Scientist: The target is small ribosomal subunit protein uS9: MLEFTSQDVKVIHEVGGRKTSRVKVWLRFPGEGKIIVNDKPLEEYFGGRIFFHKIAKKPLELTGMLNQVDVIAQAIGGGVSAQAQALAHGISKALVALKEDWKTLLKKEGLLKRDPREKERKKYGLKRARRAPQYSKR

The starting minibinder is: GHHEGESEEERRERLKERLRYANIRIEFAFPQYLTAINSIEEREKRDNKKGGKLSPKVYKRMKRLTLKQYKARRKRLQRLKKILEELLA

Predicted structure:
Amino acid sequence: MLEFTSQDVKVIHEVGGRKTSRVKVWLRFPGEGKIIVNDKPLEEYFGGRIFFHKIAKKPLELTGMLNQVDVIAQAIGGGVSAQAQALAHGISKALVALKEDWKTLLKKEGLLKRDPREKERKKYGLKRARRAPQYSKR
Amino acid sequence: GHHEGESEEERRERLKERLRYANIRIEFAFPQYLTAINSIEEREKRDNKKGGKLSPKVYKRMKRLTLKQYKARRKRLQRLKKILEELLA
């Protein structure tokens, strides 16, 4: 556990979905703007299909967070289009967990339409957990 | 690894970028592990309340495997980081 404080680091976990595609998302704030999907940079994972890069980044662009967070995602199932939309959905849910005020904006853009019953799990750095060894220093 | 037509400065920037990605993956490894552990524990809580129940040994084994997977992933990422740092030295 942690209890660091001067600059709180928040890691939020959400799962996005579209059709049969599921994308597990971990979003860290603050970050450097890196987006990693299945262990590859976003642009490598989706290749030269710039349309899918734009879909995935849309919620970050709308909230002004494109260069302010890091995202790691694990995409499972579906085709590439569904995976890009599921990723955007998962990122949108993580952004709402980071700042509730963005819910109205993201909902208006259709980016929150999947699973309203999703439970938010504990944010790693903000939980009042027992003394877990390992959060790192840095 | 030399890429065709790449200057030494371009090579160093490419390696620096790979190192940044490796560092971020290392930083997320533990939170991903905690997410997996929490999921197992939430499932165990539901089983203890009612319905289909797996033995406590099964849940303990799941958590042990998850820890092994995390340690292996952390090792691989830290080795990758070391290799990139040596190439940049």

Colleague: All structures and outcomes here are computed predictions, not laboratory measurements.

Scientist: The first mutant is Y21W/T35F. The binder's Y21 rests on target K34, I36 and P41, while its T35 touches H13 and hydrogen-bonds to W26. Is this bad news for predicted binding?

Colleague: Yes, very bad news. No reliable complex emerges. Both side chains grow and phenylalanine cannot keep that hydrogen bond, but either change could be responsible.

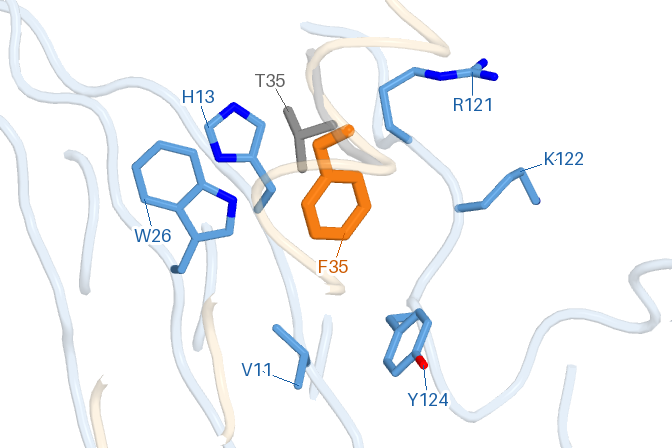
T35F overlaid on the earlier pose near target H13 and W26, with the old side chain gray, the new one orange and target residues blue. Dashes in these pictures mark polar contacts in a single prediction; a bond that most other predictions lack is treated as absent in the text.

Scientist: Binder E42 has no lasting contact with the target. Is binding impaired by E42Q?

Colleague: No, it is predicted to be preserved. Glutamine makes no lasting contact either, so the charge seems unimportant. We keep the starting design.

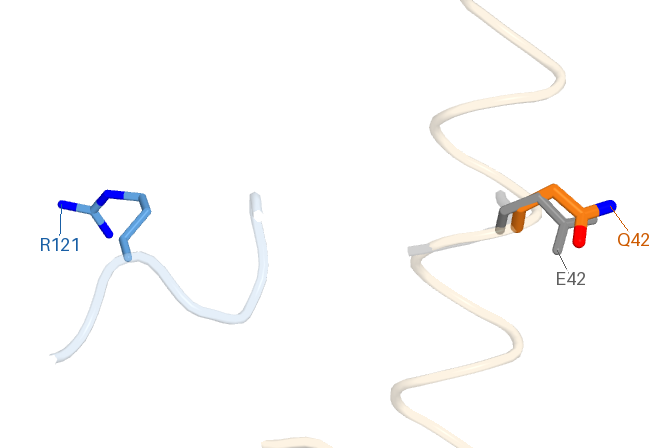
E42Q with target R121.

Scientist: Binder I24 lies against target K34 and D70, and I40 is off the interface. True or false: with I24V/I40T, the binder does less well.

Colleague: False; predicted binding improves, making this the running best. V24 keeps those neighbors and adds target I36, while binder R20 gains K34 and binder F28 gains V71. The smaller valine may let the helix settle closer. T40 remains out of contact, though neither change is tested alone.

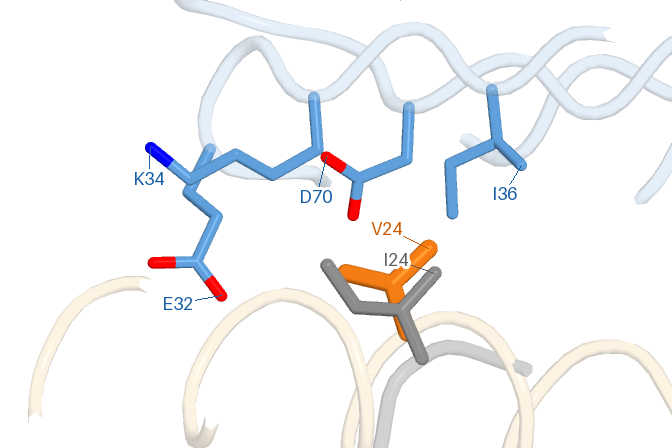
I24V with target K34, I36 and D70.

Scientist: Binder Q32 touches target W26. Is the Q32F mutant predicted to bind more strongly?

Colleague: No, much more weakly. F32 touches W26 and R138, but the binder shifts and its F28 loses target V71. A rigid ring may not fit here without displacing the helix.

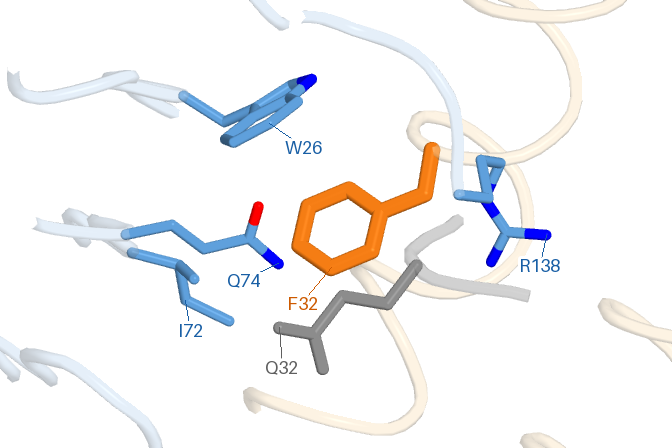
Q32F with target W26, I72, Q74 and R138.

Scientist: Binder R25 leans on target I36 and forms a salt bridge with D39. Your verdict on R25H: tighter, looser or the same?

Colleague: Far looser, by prediction. H25 touches I36, D39 and I72, and binder V24 also reaches I72, but the salt bridge is gone. Short, mostly uncharged histidine probably cannot replace arginine opposite an aspartate.

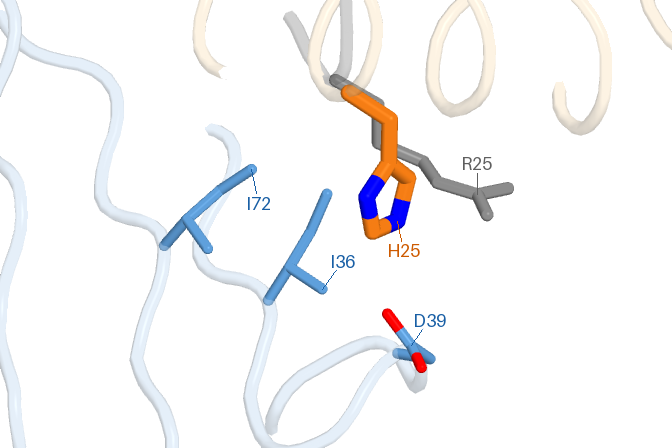
R25H with target I36, D39 and I72.

Scientist: Binder R20 now lies along target K34. Is R20F harmful or helpful?

Colleague: It is predicted to be very harmful, leaving no dependable pose. This polar edge may prefer a flexible, water-friendly side chain, though that contact hardly explains so large a loss.

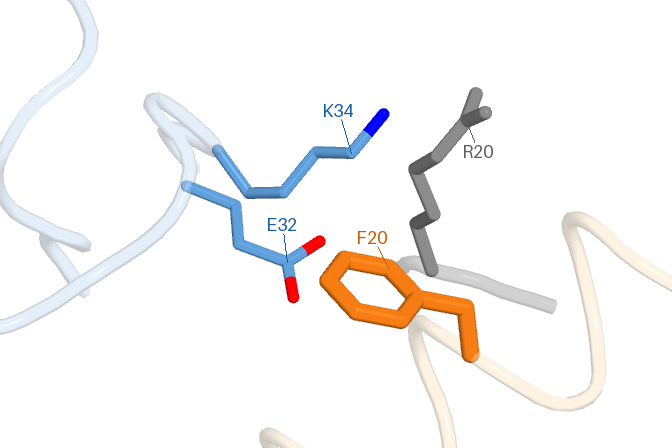
R20F with target E32 and K34.

Scientist: Binder P31 sits against target V11. Is P31M bad news?

Colleague: Yes, predicted binding falls sharply, and the binder cannot be placed with confidence. Proline is compact and constrains the backbone, so methionine may crowd the site or alter the helix's shape.

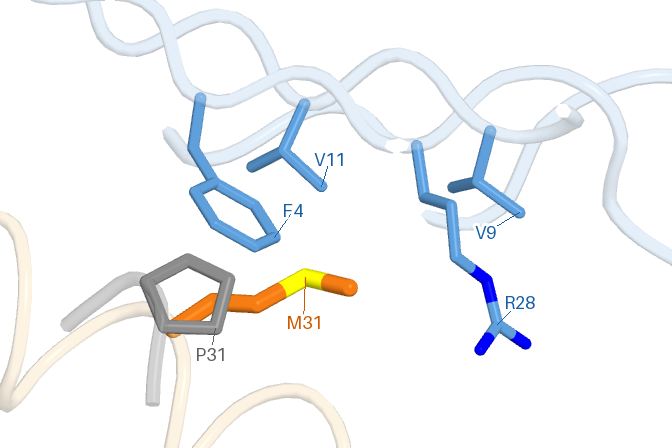
P31M with target F4, V9, V11 and R28.

Scientist: Binder F28 nestles among target V11, W26, L27, R28, D70, V71 and I72. Does F28Y impair binding?

Colleague: Yes, severely in the prediction, which finds no convincing pose. Tyrosine adds only a hydroxyl, suggesting a snug site with no room or hydrogen-bond partner for it.

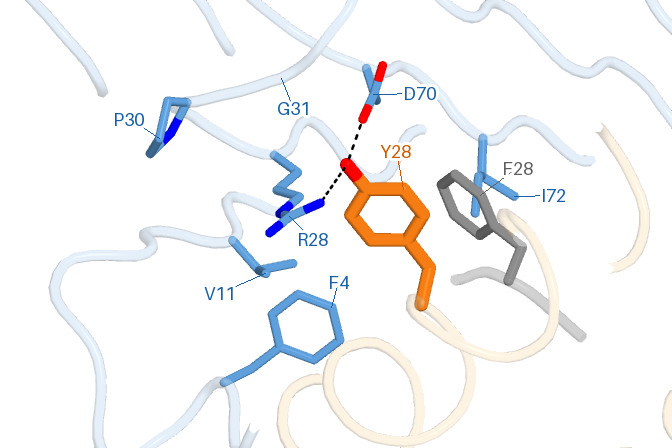
F28Y with target V11, R28, D70 and I72.

Scientist: F28L/Q32L replaces that same ring and the glutamine beside target W26. True or false: it binds less well than the running best.

Colleague: True, it is expected to bind far less well, and its placement is uncertain. Leucine may underfill the ring's site, but the effect of L32 cannot be separated out.

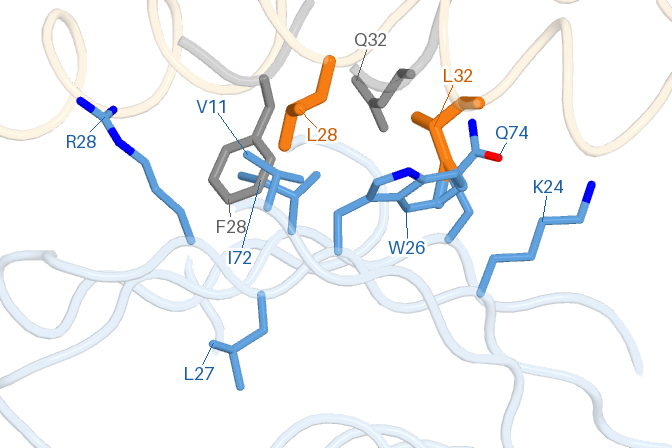
F28L/Q32L with target W26, R28, I72 and Q74.

Scientist: Q32M also replaces the glutamine touching target W26. Is it predicted to bind more strongly?

Colleague: Yes, and it becomes the running best, on top of I24V/I40T. M32 keeps W26 and reaches I72 and Q74. Methionine is unbranched and flexible, so it can plausibly add hydrophobic packing where phenylalanine is too bulky.

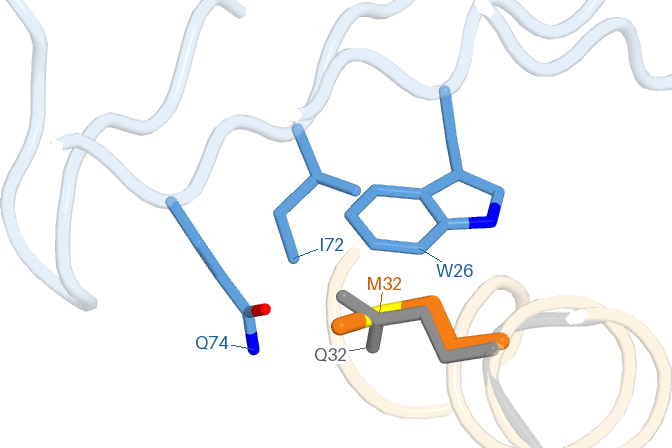
Q32M with target W26, I72 and Q74.

Scientist: Neither S39 nor R46 of the binder holds a steady contact. Tighter, looser or the same for S39E/R46Y?

Colleague: About the same, as modelled. E39 only grazes target H13 and K24, and Y46 finds no stable partner, which is probably too little to matter. Neither change is kept.

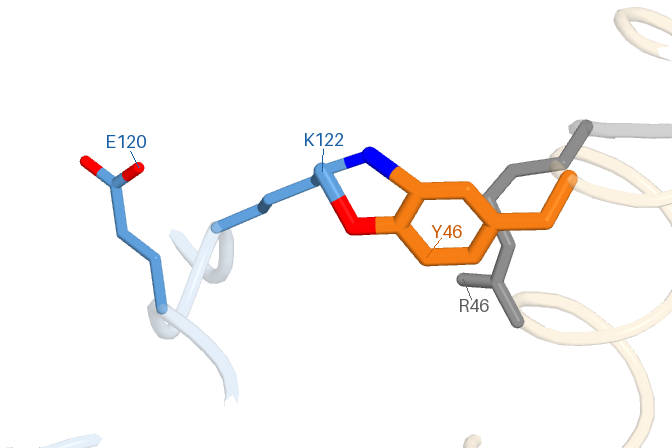
R46Y with target E120 and K122, the old binder overlaid on the new pose.

Scientist: And R46Y alone, at that noncontacting position: harmful or helpful?

Colleague: Neither; it is predicted to be roughly neutral. The tyrosine again engages nothing consistently, so R46 stays.

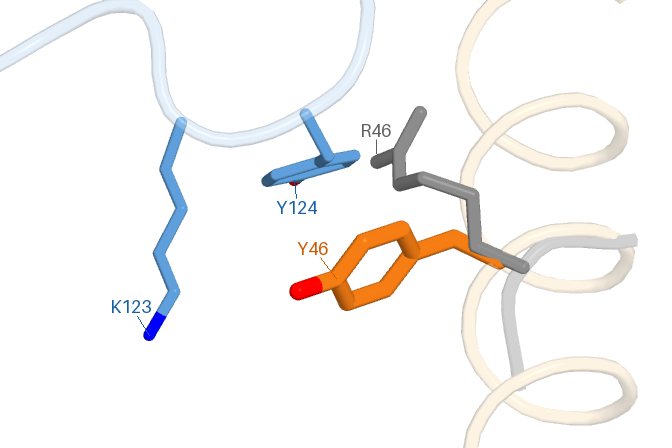
R46Y with target K123 and Y124, the old binder overlaid on the new pose.

Scientist: Binder R25 pairs with target D39 and touches I36 and I72, while F28 fills the site around W26 and I72. Is R25A/F28N bad news?

Colleague: Yes, the prediction is far worse, with no trustworthy complex. A salt bridge and a large hydrophobic contact are removed together, and either loss might suffice.

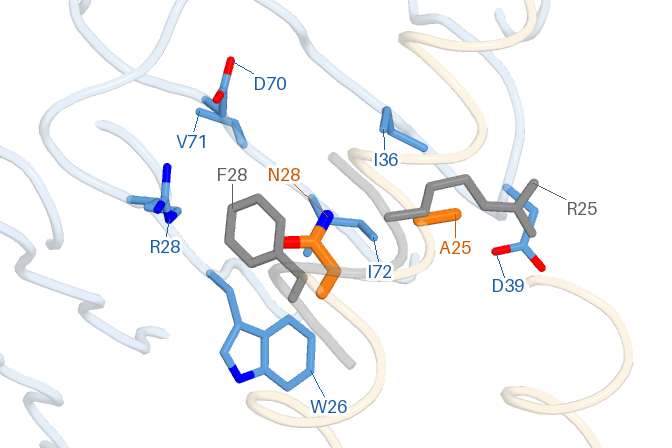
R25A/F28N overlaid on the earlier pose, with target W26, I36, D39 and I72.

Scientist: F28N/R73K changes that ring along with R73, which bridges to target D39 from the binder's second helix. Is binding impaired?

Colleague: Yes, heavily in the prediction, and no clear pose remains. Lysine keeps the positive charge, so small, polar N28 is the likelier cause, although R73K is never tested alone.

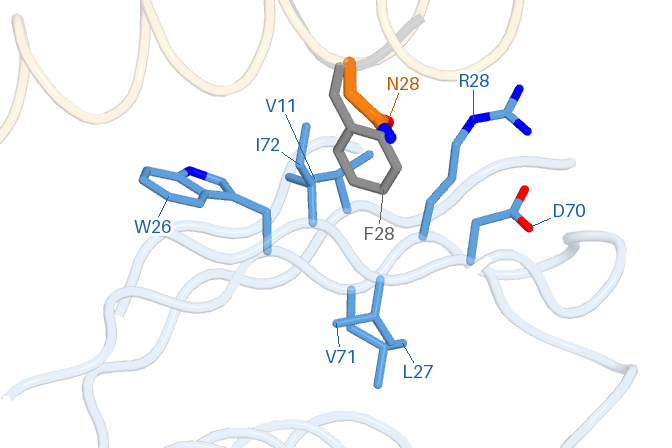
F28N overlaid on the earlier pose, with target W26, R28, V71 and I72.

Scientist: Binder Y21 covers target K34, I36 and P41, and N38 just brushes L2. True or false: Y21R/N38D binds less well than the running best.

Colleague: True, much less well by prediction. R21 keeps I36 and P41 but loses K34, perhaps through charge repulsion. D38 touches target R128 and forms a salt bridge with R130, yet the binder shifts and F28 loses V71. Either change may have pulled the helix out of position.

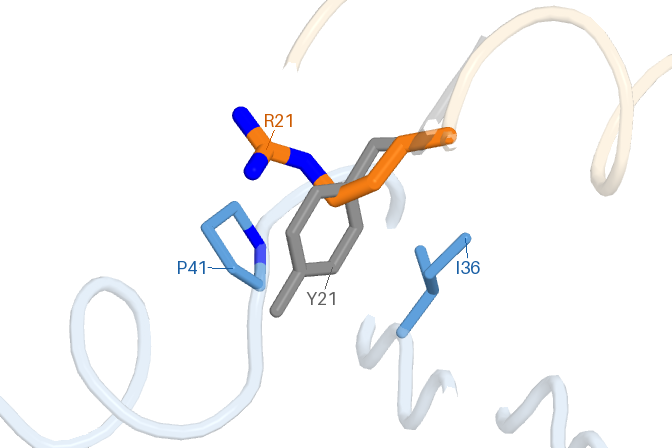
Y21R with target I36 and P41, the old binder overlaid on the new pose.

Scientist: Binder R43 has no regular partner on the target. Is R43E predicted to bind more strongly?

Colleague: No, it appears comparable and is not kept. E43 has no regular partner either, which probably explains why reversing the charge matters so little.

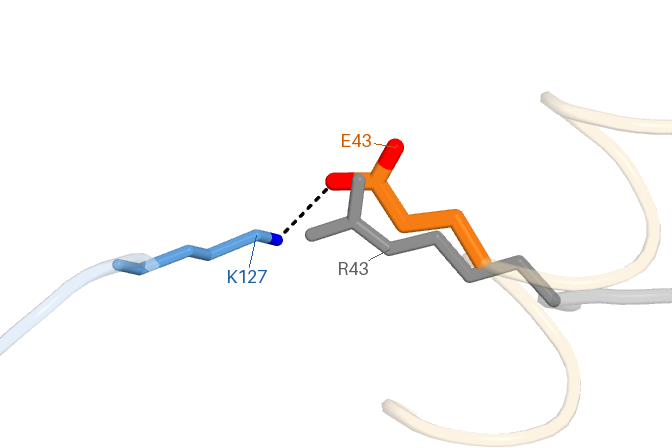
R43E with target K127.

Scientist: Binder E27 forms a salt bridge with target R28 but sits near the like-charged D70, and P31 touches V11. Your verdict on E27Q/P31M?

Colleague: Predicted binding is much looser. Q27 avoids the like charge but has only a hydrogen bond to R28. M31 touches F4 and V11, and the pose moves. P31M also does badly alone, so E27Q's own effect is unclear.

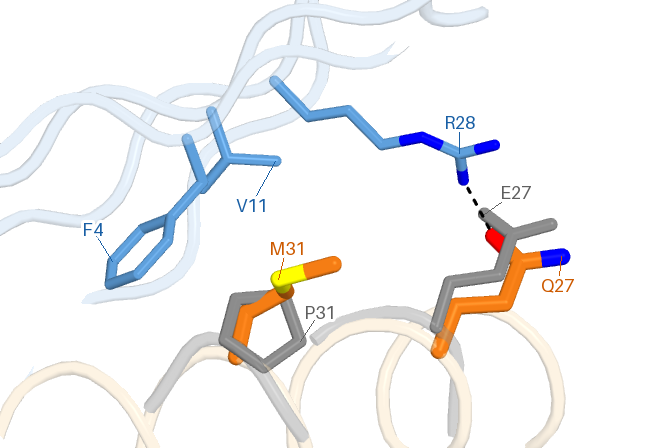
E27Q/P31M with target F4, V11 and R28.

Scientist: Which design comes out best overall?

Colleague: The one carrying I24V/I40T/Q32M, which has a confidently modelled interface and is predicted to bind better than the start: GHHEGESEEERRERLKERLRYANVRIEFAFPMYLTAINSTEEREKRDNKKGGKLSPKVYKRMKRLTLKQYKARRKRLQRLKKILEELLA

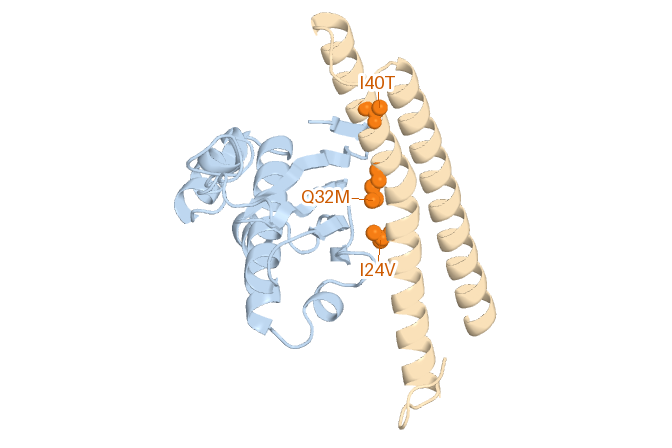
The final complex, with the target pale blue, the binder pale orange and the side chains that differ from the start as orange spheres.

Scientist: So what does this target want from a binder?

Colleague: The predictions favor a helix fitted closely against the target's strands. Binder F28 is the centerpiece, set among target W26, R28, V71 and I72, and every mutant replacing it fares badly. Around it they favor flexible, hydrophobic methionine at 32, compact proline at 31 and probably the smaller valine at 24. Y21 over target I36 and P41 and T35, hydrogen-bonded to W26, look worth keeping, though both are only changed alongside other residues.

At the edges, they favor arginine at binder 25, facing target D39, and at 20, beside K34. The best design also retains salt bridges from binder E17 to K34, E27 to R28 and R73 to D39. They argue against phenylalanine at 20 or 32, histidine at 25, methionine at 31 and even an added hydroxyl at 28. The changes tried at 39, 42, 43 and 46 make little difference, and new contacts bring no predicted gain in the mutants whose pose shifts.